The starting design is a nanobody modelled against a YCII-related domain-containing protein from Micrococcales. Its CDR1 and CDR2 loops lie along a target helix, while CDR3 reaches between that helix and the neighbouring strands. Every structure and binding effect described here is computed, not measured.

Target sequence: MAQEYVVLLHGDERVWAEAEEAARATAYAAHGRFVEQCEERGHTITGGAELAPAGTSLLVRVPEVGGAPVVTDGPFLETVEQLGGYYQVRTDDVHDLARLVAGLLLGPEDGTVEIRPVVTEGETEAAGADVAARATADA

Starting nanobody: QVQLQESGGGLVEAGGSLRLSCLGSGLGSTIGLVGWFRQAPGKEREFVASIEPLSGDTNYADSVKGRFTISRDNAKNTVYLQMSSLKPEDTAVYYCAGYIGFNNRVWGQGTQVTVSS

Modelled complex:
């Protein structure tokens, strides 16, 4: 009954950009400990990456039906917190994973980690029309 | 690019000792955590020990507690694994790994440790 999740790490990009080397090393140590604990407790990390600042992203829109695409620079929203990285994790105990994720939240920075289940192929087949219809309507 | 090179492996009799070294090199990268892992033939790679180079905080697998000691010489960019009271079941290829970012773990090539009875 293992389920795949995406762990989405949001935080203040300016704090990270201005961090001293020691603070960066401490943050990366916390990520190393997270990976270590996942492996010890049976949470399988299947992917993940640190992302470049949101301003380096491209936003693509088609403002008019049948019109040409418009490409602009990010971020999508002008907010303090931006997506800075993610993990993909397979686990049968998401609440235990959540306890480990808390270790990634360092210091007084406003950071939030979101753990969202990935829609599975079996789930898609069993509830496929309903799940696909909702995903299309919501996207 | 961060590169890790293990050394110090070899053949040793049961009850003996070895010290493994993991030399790190890299331009512009900060290593947050260094670990040792081992893999015996036909088995999964398993955790042995880890150290945070900055704080010195360590962690050990239960199977090696009291026999193995992990340490770091920051000036030499080297992490050591002092292995004592070695047993035949410690026979494996030993790998060091460095954690340099989100899910960014770099591995060394490995060094063979063989413990004879």
């Amino acid at each position: 009954m293992a389920q795949e999740y995406v762990v989405l790490l949001h935080g203040d990009e300016r704090v990270w950009a201005e961090a001293e080397e020691a603070a960066r090393a401490t943050a990366y140590a916390a990520h190393g400990r997270f990976v270590e604990q996942c492996e010890e407790r049976g949470h399988t990390i299947t992917g993940g990456a640190e992302l470049a600042p949101a301003g380096t992203s491209l936003l693509v829109r088609v403002p008019e039906v049948g019109g040409a695409p418009v490409v602009t620079d990010g971020p999508f929203l002008e907010t303090v917190e931006q997506l800075g990285g993610y993990y993909q994790v397979r686990t049968d105990d998401v609440h235990d994973l959540a306890r480990l994720v808390a270790g990634l939240l360092l210091g007084p920075e406003d950071g939030t980690v979101e753990i969202r289940p990935v829609v599975t192929e079996g789930e898609t087949e069993a509830a496929g029309a309903d799940v696909a219809a909702r995903a299309t309507a919501d996207a | 690019q961060v590169q890790l090179q293990e050394s110090g492996g070899g053949l040793v009799e049961a009850g003996g000792s070895l010290r493994l070294s993991c030399l790190g090199s890299g331009l512009g990268s900060t290593i947050g955590l260094v670990g040792w892992f081992r893999q015996a033939p036909g088995k999964e790679r398993e955790f042995v020990a880890s150290i945070e180079p900055l704080s010195g905080d360590t962690n050990y697998a239960d199977s090696v507690k009291g026999r193995f000691t992990i340490s770091r010489d920051n000036a030499k960019n080297t992490v050591y694994l002092q292995m004592s009271s070695l047993k035949p079941e410690d026979t494996a290829v030993y790998y060091c790994a460095g954690y340099i970012g989100f899910n960014n773990r770099v591995w060394g090539q490995g060094t063979q440790v063989t413990v004879s009875s």

Residues are numbered sequentially along each chain, not by an antibody scheme. In CDR2, S50 hydrogen-bonds to target R33 and E36, and E52 forms a salt bridge with that arginine. In CDR3, F102 settles among target L9, Y28, H31, A49, E50 and G85, while R105 pairs with target E39. All substitutions are in the binder, and each mutant is compared with its parent, the best design so far.

## Mutant 1

In G32V + S50E + G101W, two glycines that graze the helix around target Y28 gain side chains, and the serine bonded to target R33 and E36 becomes acidic. Edited this way, the binder is predicted to bind far less strongly. No reliable bound pose emerges. The glutamate may repel target E36, or the glycine sites may lack room.

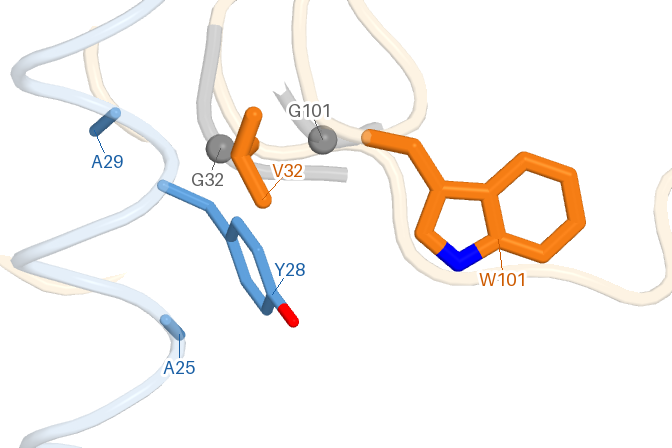
G32V and G101W near target A25, Y28 and A29, with old side chains gray, new ones orange and target residues blue. Here and below, any dashes link polar atoms that lie close in one sampled model; the text follows the consensus of the predictions, so the two can differ.

## Mutant 2

G32W + I100W + G101F puts aromatic rings at three positions that only brush target Y28 or its neighbours. This mutant is one to drop, with much worse predicted binding. It cannot be placed confidently on the target, which suggests that a light contact need not mean empty space waiting to be filled.

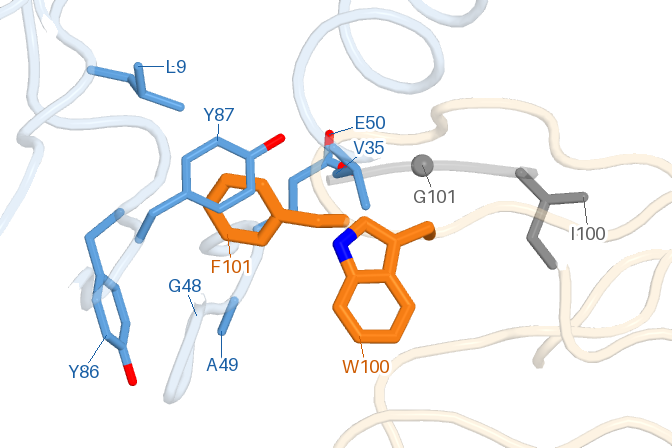
G101F and I100W with target L9, V35, G48 to E50, Y86 and Y87.

## Mutant 3

D57L + Y99W replaces an aspartate that makes a backbone hydrogen bond with target R33 and a tyrosine resting on target G32 and V35. Predicted affinity holds steady. Both new residues keep those contacts, plausibly because a backbone bond can survive a side-chain change and either ring can cover the same patch. Binder F102 adds packing against target W16 and a backbone hydrogen bond with target Y87, without net benefit. The starting design remains the parent.

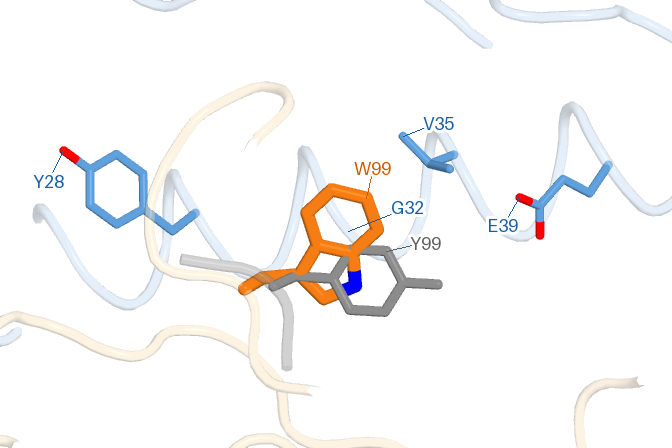
Y99W with target Y28, G32, V35 and E39.

## Mutant 4

G32K + S50Y + D57L alters the glycine beside target A25, Y28 and A29, along with two hydrogen-bonding partners of target R33. With these substitutions, the binder is expected to hold the target far more weakly. The model finds no convincing complex. Since D57L is tolerated in mutant 3, suspicion falls on the added bulk at binder positions 32 and 50.

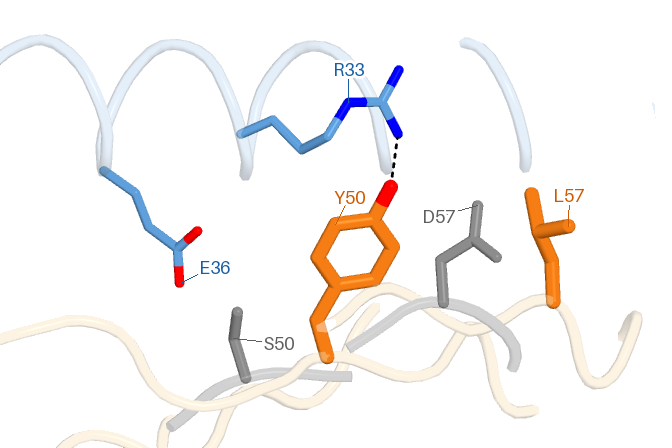
S50Y and D57L with target R33 and E36.

## Mutant 5

L33Y + S50L + F102W enlarges the leucine lying on target G32 and R33, the serine bonded to target R33 and E36, and the phenylalanine in the pocket by target L9. This one is discarded, as computed binding is far worse. Its position on the target is uncertain. Leucine cannot reproduce serine's side-chain hydrogen bonds, and tryptophan may overfill the pocket, but the effects cannot be separated.

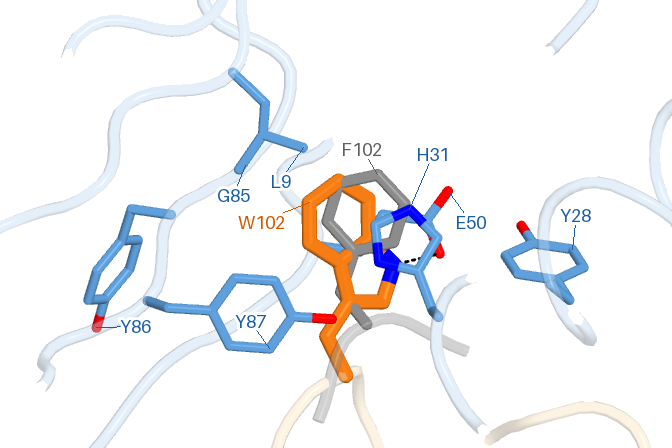
F102W among target L9, Y28, H31, E50 and G85 to Y87.

## Mutant 6

G32D + S50V places a charge where glycine skims target A25, Y28 and A29, and removes the hydroxyl serving target R33 and E36. Predicted affinity declines sharply, and no dependable pose remains. Even valine is branched and nonpolar where serine is slim and polar. At least one of these sites probably needs its small original residue.

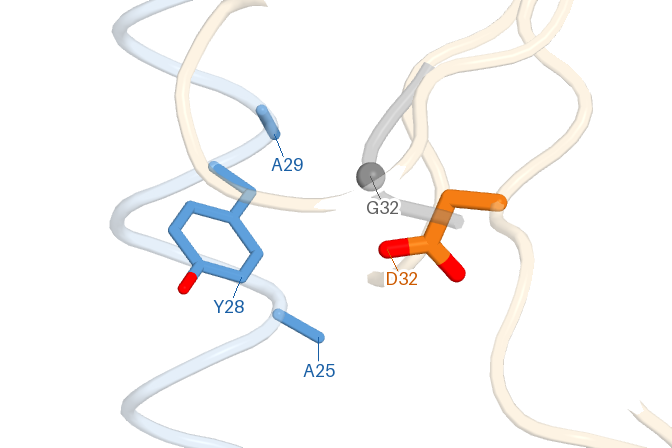
G32D, laid onto the parent's pose, with target A25, Y28 and A29.

## Mutant 7

L54E + I100T + F102I changes a leucine against target A22, an isoleucine just reaching target Y28, and the pocket phenylalanine. So edited, the binder is predicted to bind more strongly, and this mutant becomes the parent.

Binder E54 still rests on target A22, and T100 still grazes target Y28. Binder I102 keeps target L9, H31, A49 and E50, exchanging Y28 and G85 for Y87. A compact aliphatic group may fit this pocket better than a ring, while polar residues may suit the more peripheral positions 54 and 100. No single substitution can take the credit.

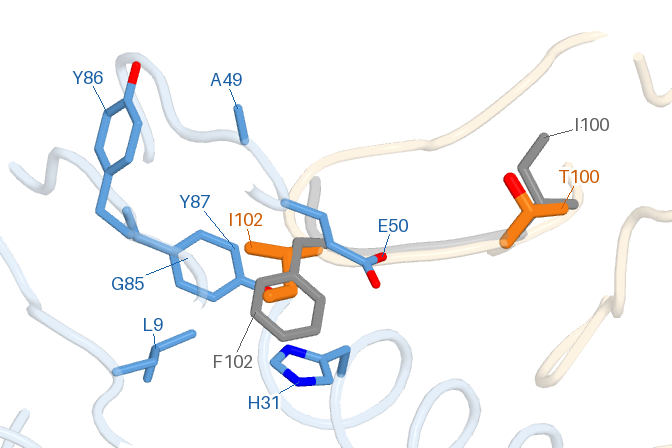
F102I and I100T with target L9, H31, A49, E50 and G85 to Y87.

## Mutant 8

G28S + D57N changes a glycine with no lasting target contact and the aspartate that has a backbone bond with target R33. The prediction is no gain and no loss, so the parent stays. Neither new residue touches the target consistently, suggesting that the bond at position 57 is dispensable.

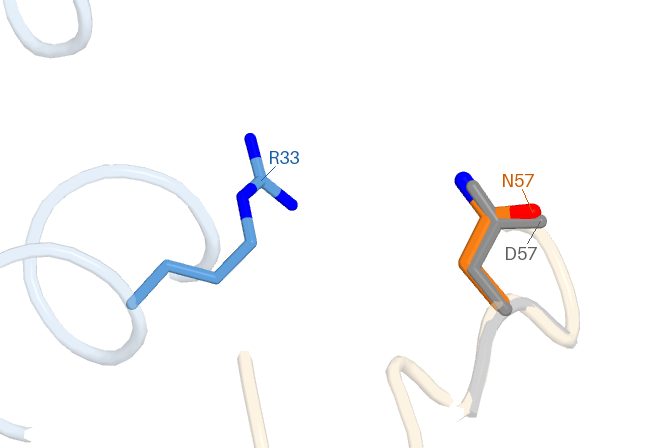
D57N with target R33.

## Mutant 9

T30R + D57Y replaces a threonine that, in this parent, sits against target A25 and Y28, together with the same aspartate beside target R33. Modelled affinity declines. Binder R30 only brushes target Y28. Binder Y57 leans on target R33 without the backbone bond, and S50 loses its own bond to that arginine. Larger residues seem to loosen the CDR1 packing and disturb the polar cluster.

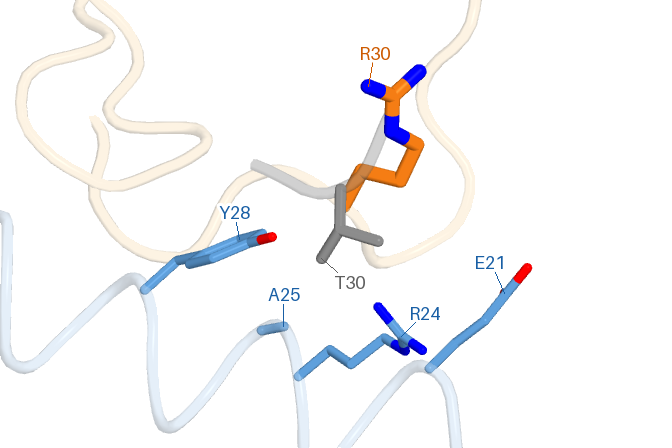
T30R with target E21, R24, A25 and Y28.

## Mutant 10

L33N + N59Y exchanges the leucine now covering target G32, R33 and E36 and the asparagine hydrogen-bonded to target E36. The resulting binder is predicted to bind far less strongly. Its N33 contacts target A29 instead, and Y59 lies against target R33. Binder T30 and P53 pick up target R24 and A25, respectively, but S50 and D57 both lose their bonds to target R33. The new packing apparently cannot repay the damage to the hydrogen-bond network.

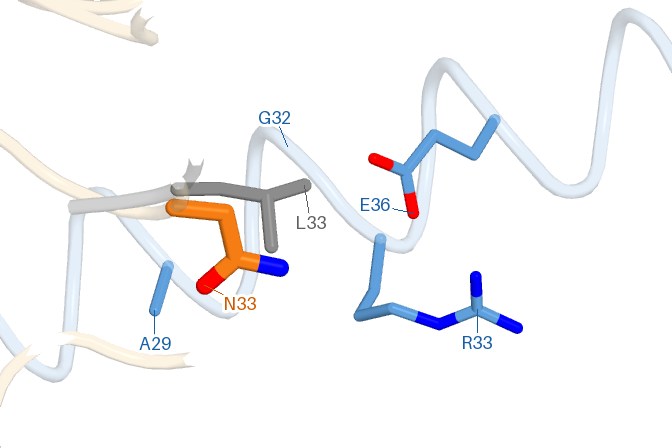
L33N with target A29, G32, R33 and E36.

## Mutant 11

Y99S + G101Y removes the ring over target G32 and V35 and adds one where glycine lightly meets target Y28, H31 and E50. It is a mutant to drop, predicted to bind far worse. No trustworthy pose is found. A helical glycine such as target G32 leaves a flat patch that serine may be too short to cover, and a ring at binder position 101 may crowd the interface.

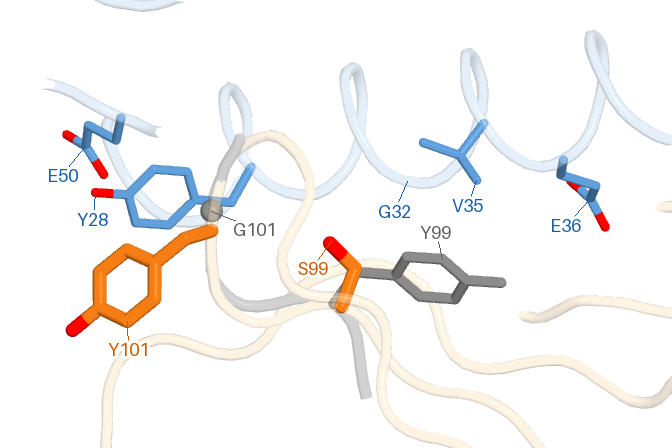
Y99S and G101Y with target Y28, G32, V35, E36 and E50.

## Mutant 12

T30F + N59E + R105V alters the threonine on target A25 and Y28, the asparagine bonded to target E36, and the arginine paired with target E39. Computed affinity falls steeply, leaving no well-defined complex. Charge offers a likely explanation, since an acid is introduced beside target E36 while E39 loses its positive partner. Bulk at binder position 30 may also contribute.

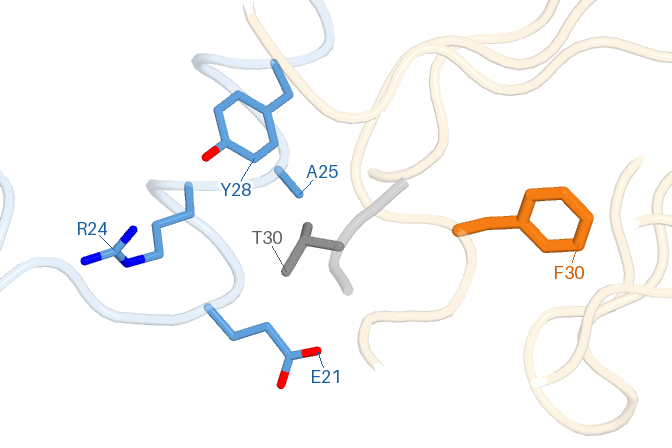
T30F, laid onto the parent's pose, with target E21, R24, A25 and Y28.

## Mutant 13

I102W + N103F + R105H replaces the pocket isoleucine, the partner of target E39, and an asparagine that touches target Y87 and hydrogen-bonds to the backbone of target G48. With these changes, the binder is expected to bind much more weakly. Its placement is unresolved. Two large rings may not fit against the strands, and histidine, short and mostly neutral, is a poor substitute in a salt bridge.

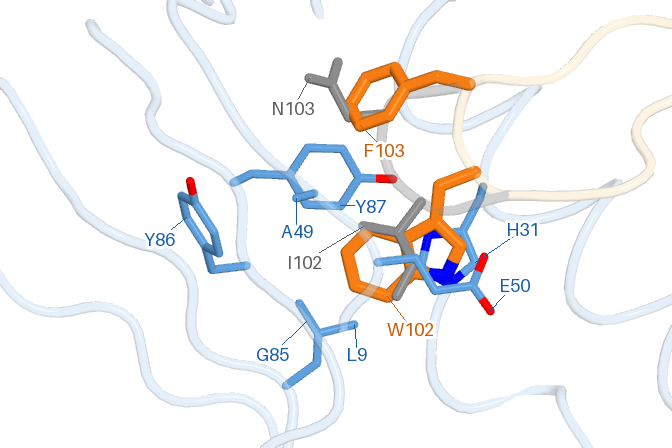
I102W and N103F with target L9, H31, A49, E50 and G85 to Y87.

## Mutant 14

G28S + P53I changes two loop residues, neither in sustained contact with the target. This one is a keeper, with better predicted binding, and becomes the parent. The new residues also make no steady contact, but nearby binder T30 gains target R24, and binder E54 gains target A25. The benefit is probably indirect, through loop shape. G28S brings no gain in mutant 8, which points toward replacing the rigid proline, although P53I is not tested alone.

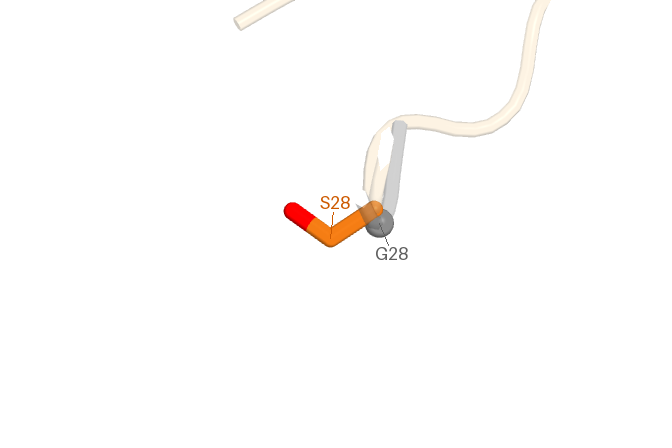
G28S, with no target residue close enough to be drawn.

## Mutant 15

E54L + I102P + N103G restores leucine beside target A22 and A25, replaces the pocket isoleucine, and removes the side chain engaging target G48 and Y87. Predicted affinity declines. Binder L54 keeps both alanine contacts. Binder P102 gains a main-chain hydrogen bond with target E50 but no longer reaches L9, and binder G103 only skims the strands. Binder T30 also loses target R24 and Y28. The thinner packing probably outweighs the new bond.

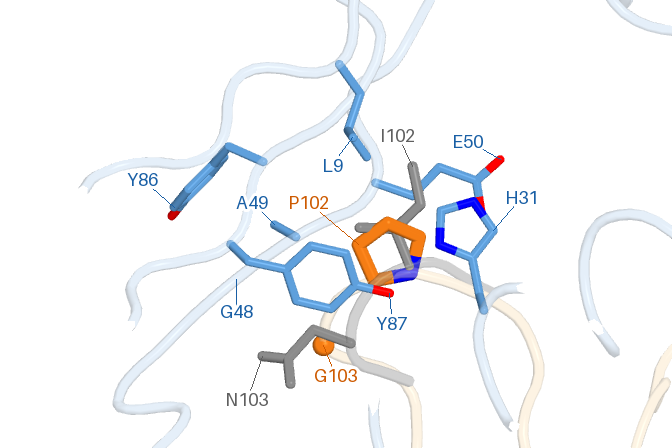
I102P and N103G with target L9, H31, G48 to E50, Y86 and Y87.

## What the target favors

The best design is mutant 14, carrying G28S + P53I + L54E + I100T + F102I. It is predicted to bind far better than the start, with a confidently modelled interface.

Final nanobody: QVQLQESGGGLVEAGGSLRLSCLGSGLSSTIGLVGWFRQAPGKEREFVASIEIESGDTNYADSVKGRFTISRDNAKNTVYLQMSSLKPEDTAVYYCAGYTGINNRVWGQGTQVTVSS

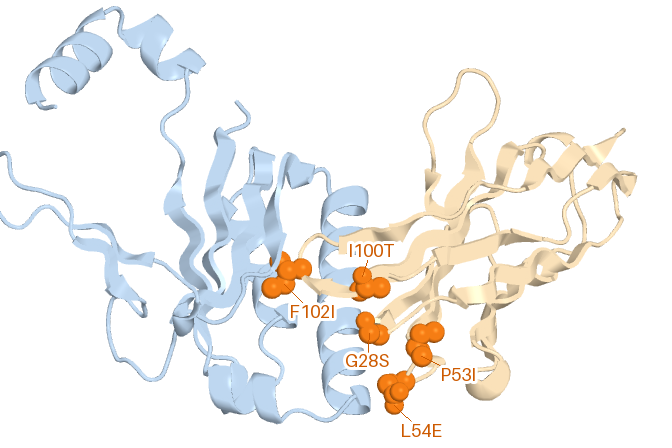
The final complex, with the target pale blue, the binder pale orange and side chains that differ from the start as orange spheres.

Along the helix, the predictions favor polar partners for the target's charges: binder S50, E52 and N59 around target R33 and E36, and binder R105 opposite target E39. Packing around them comes from a small T30, an aliphatic L33, framework F47 and an aromatic residue at binder position 99. Toward the strands, they favor a moderately sized hydrophobic residue such as isoleucine at 102, followed by an asparagine that can bond to the target backbone.

Binder position 57 tolerates some variety, and peripheral changes at 53, 54 and 100 accompany the predicted gains. The changes to avoid are replacing binder G32 or S50, putting rings at 101 or tryptophan at 102, and removing the partners of target E36 and E39. Each appears only in combination with other substitutions, but always in mutants predicted to bind far worse.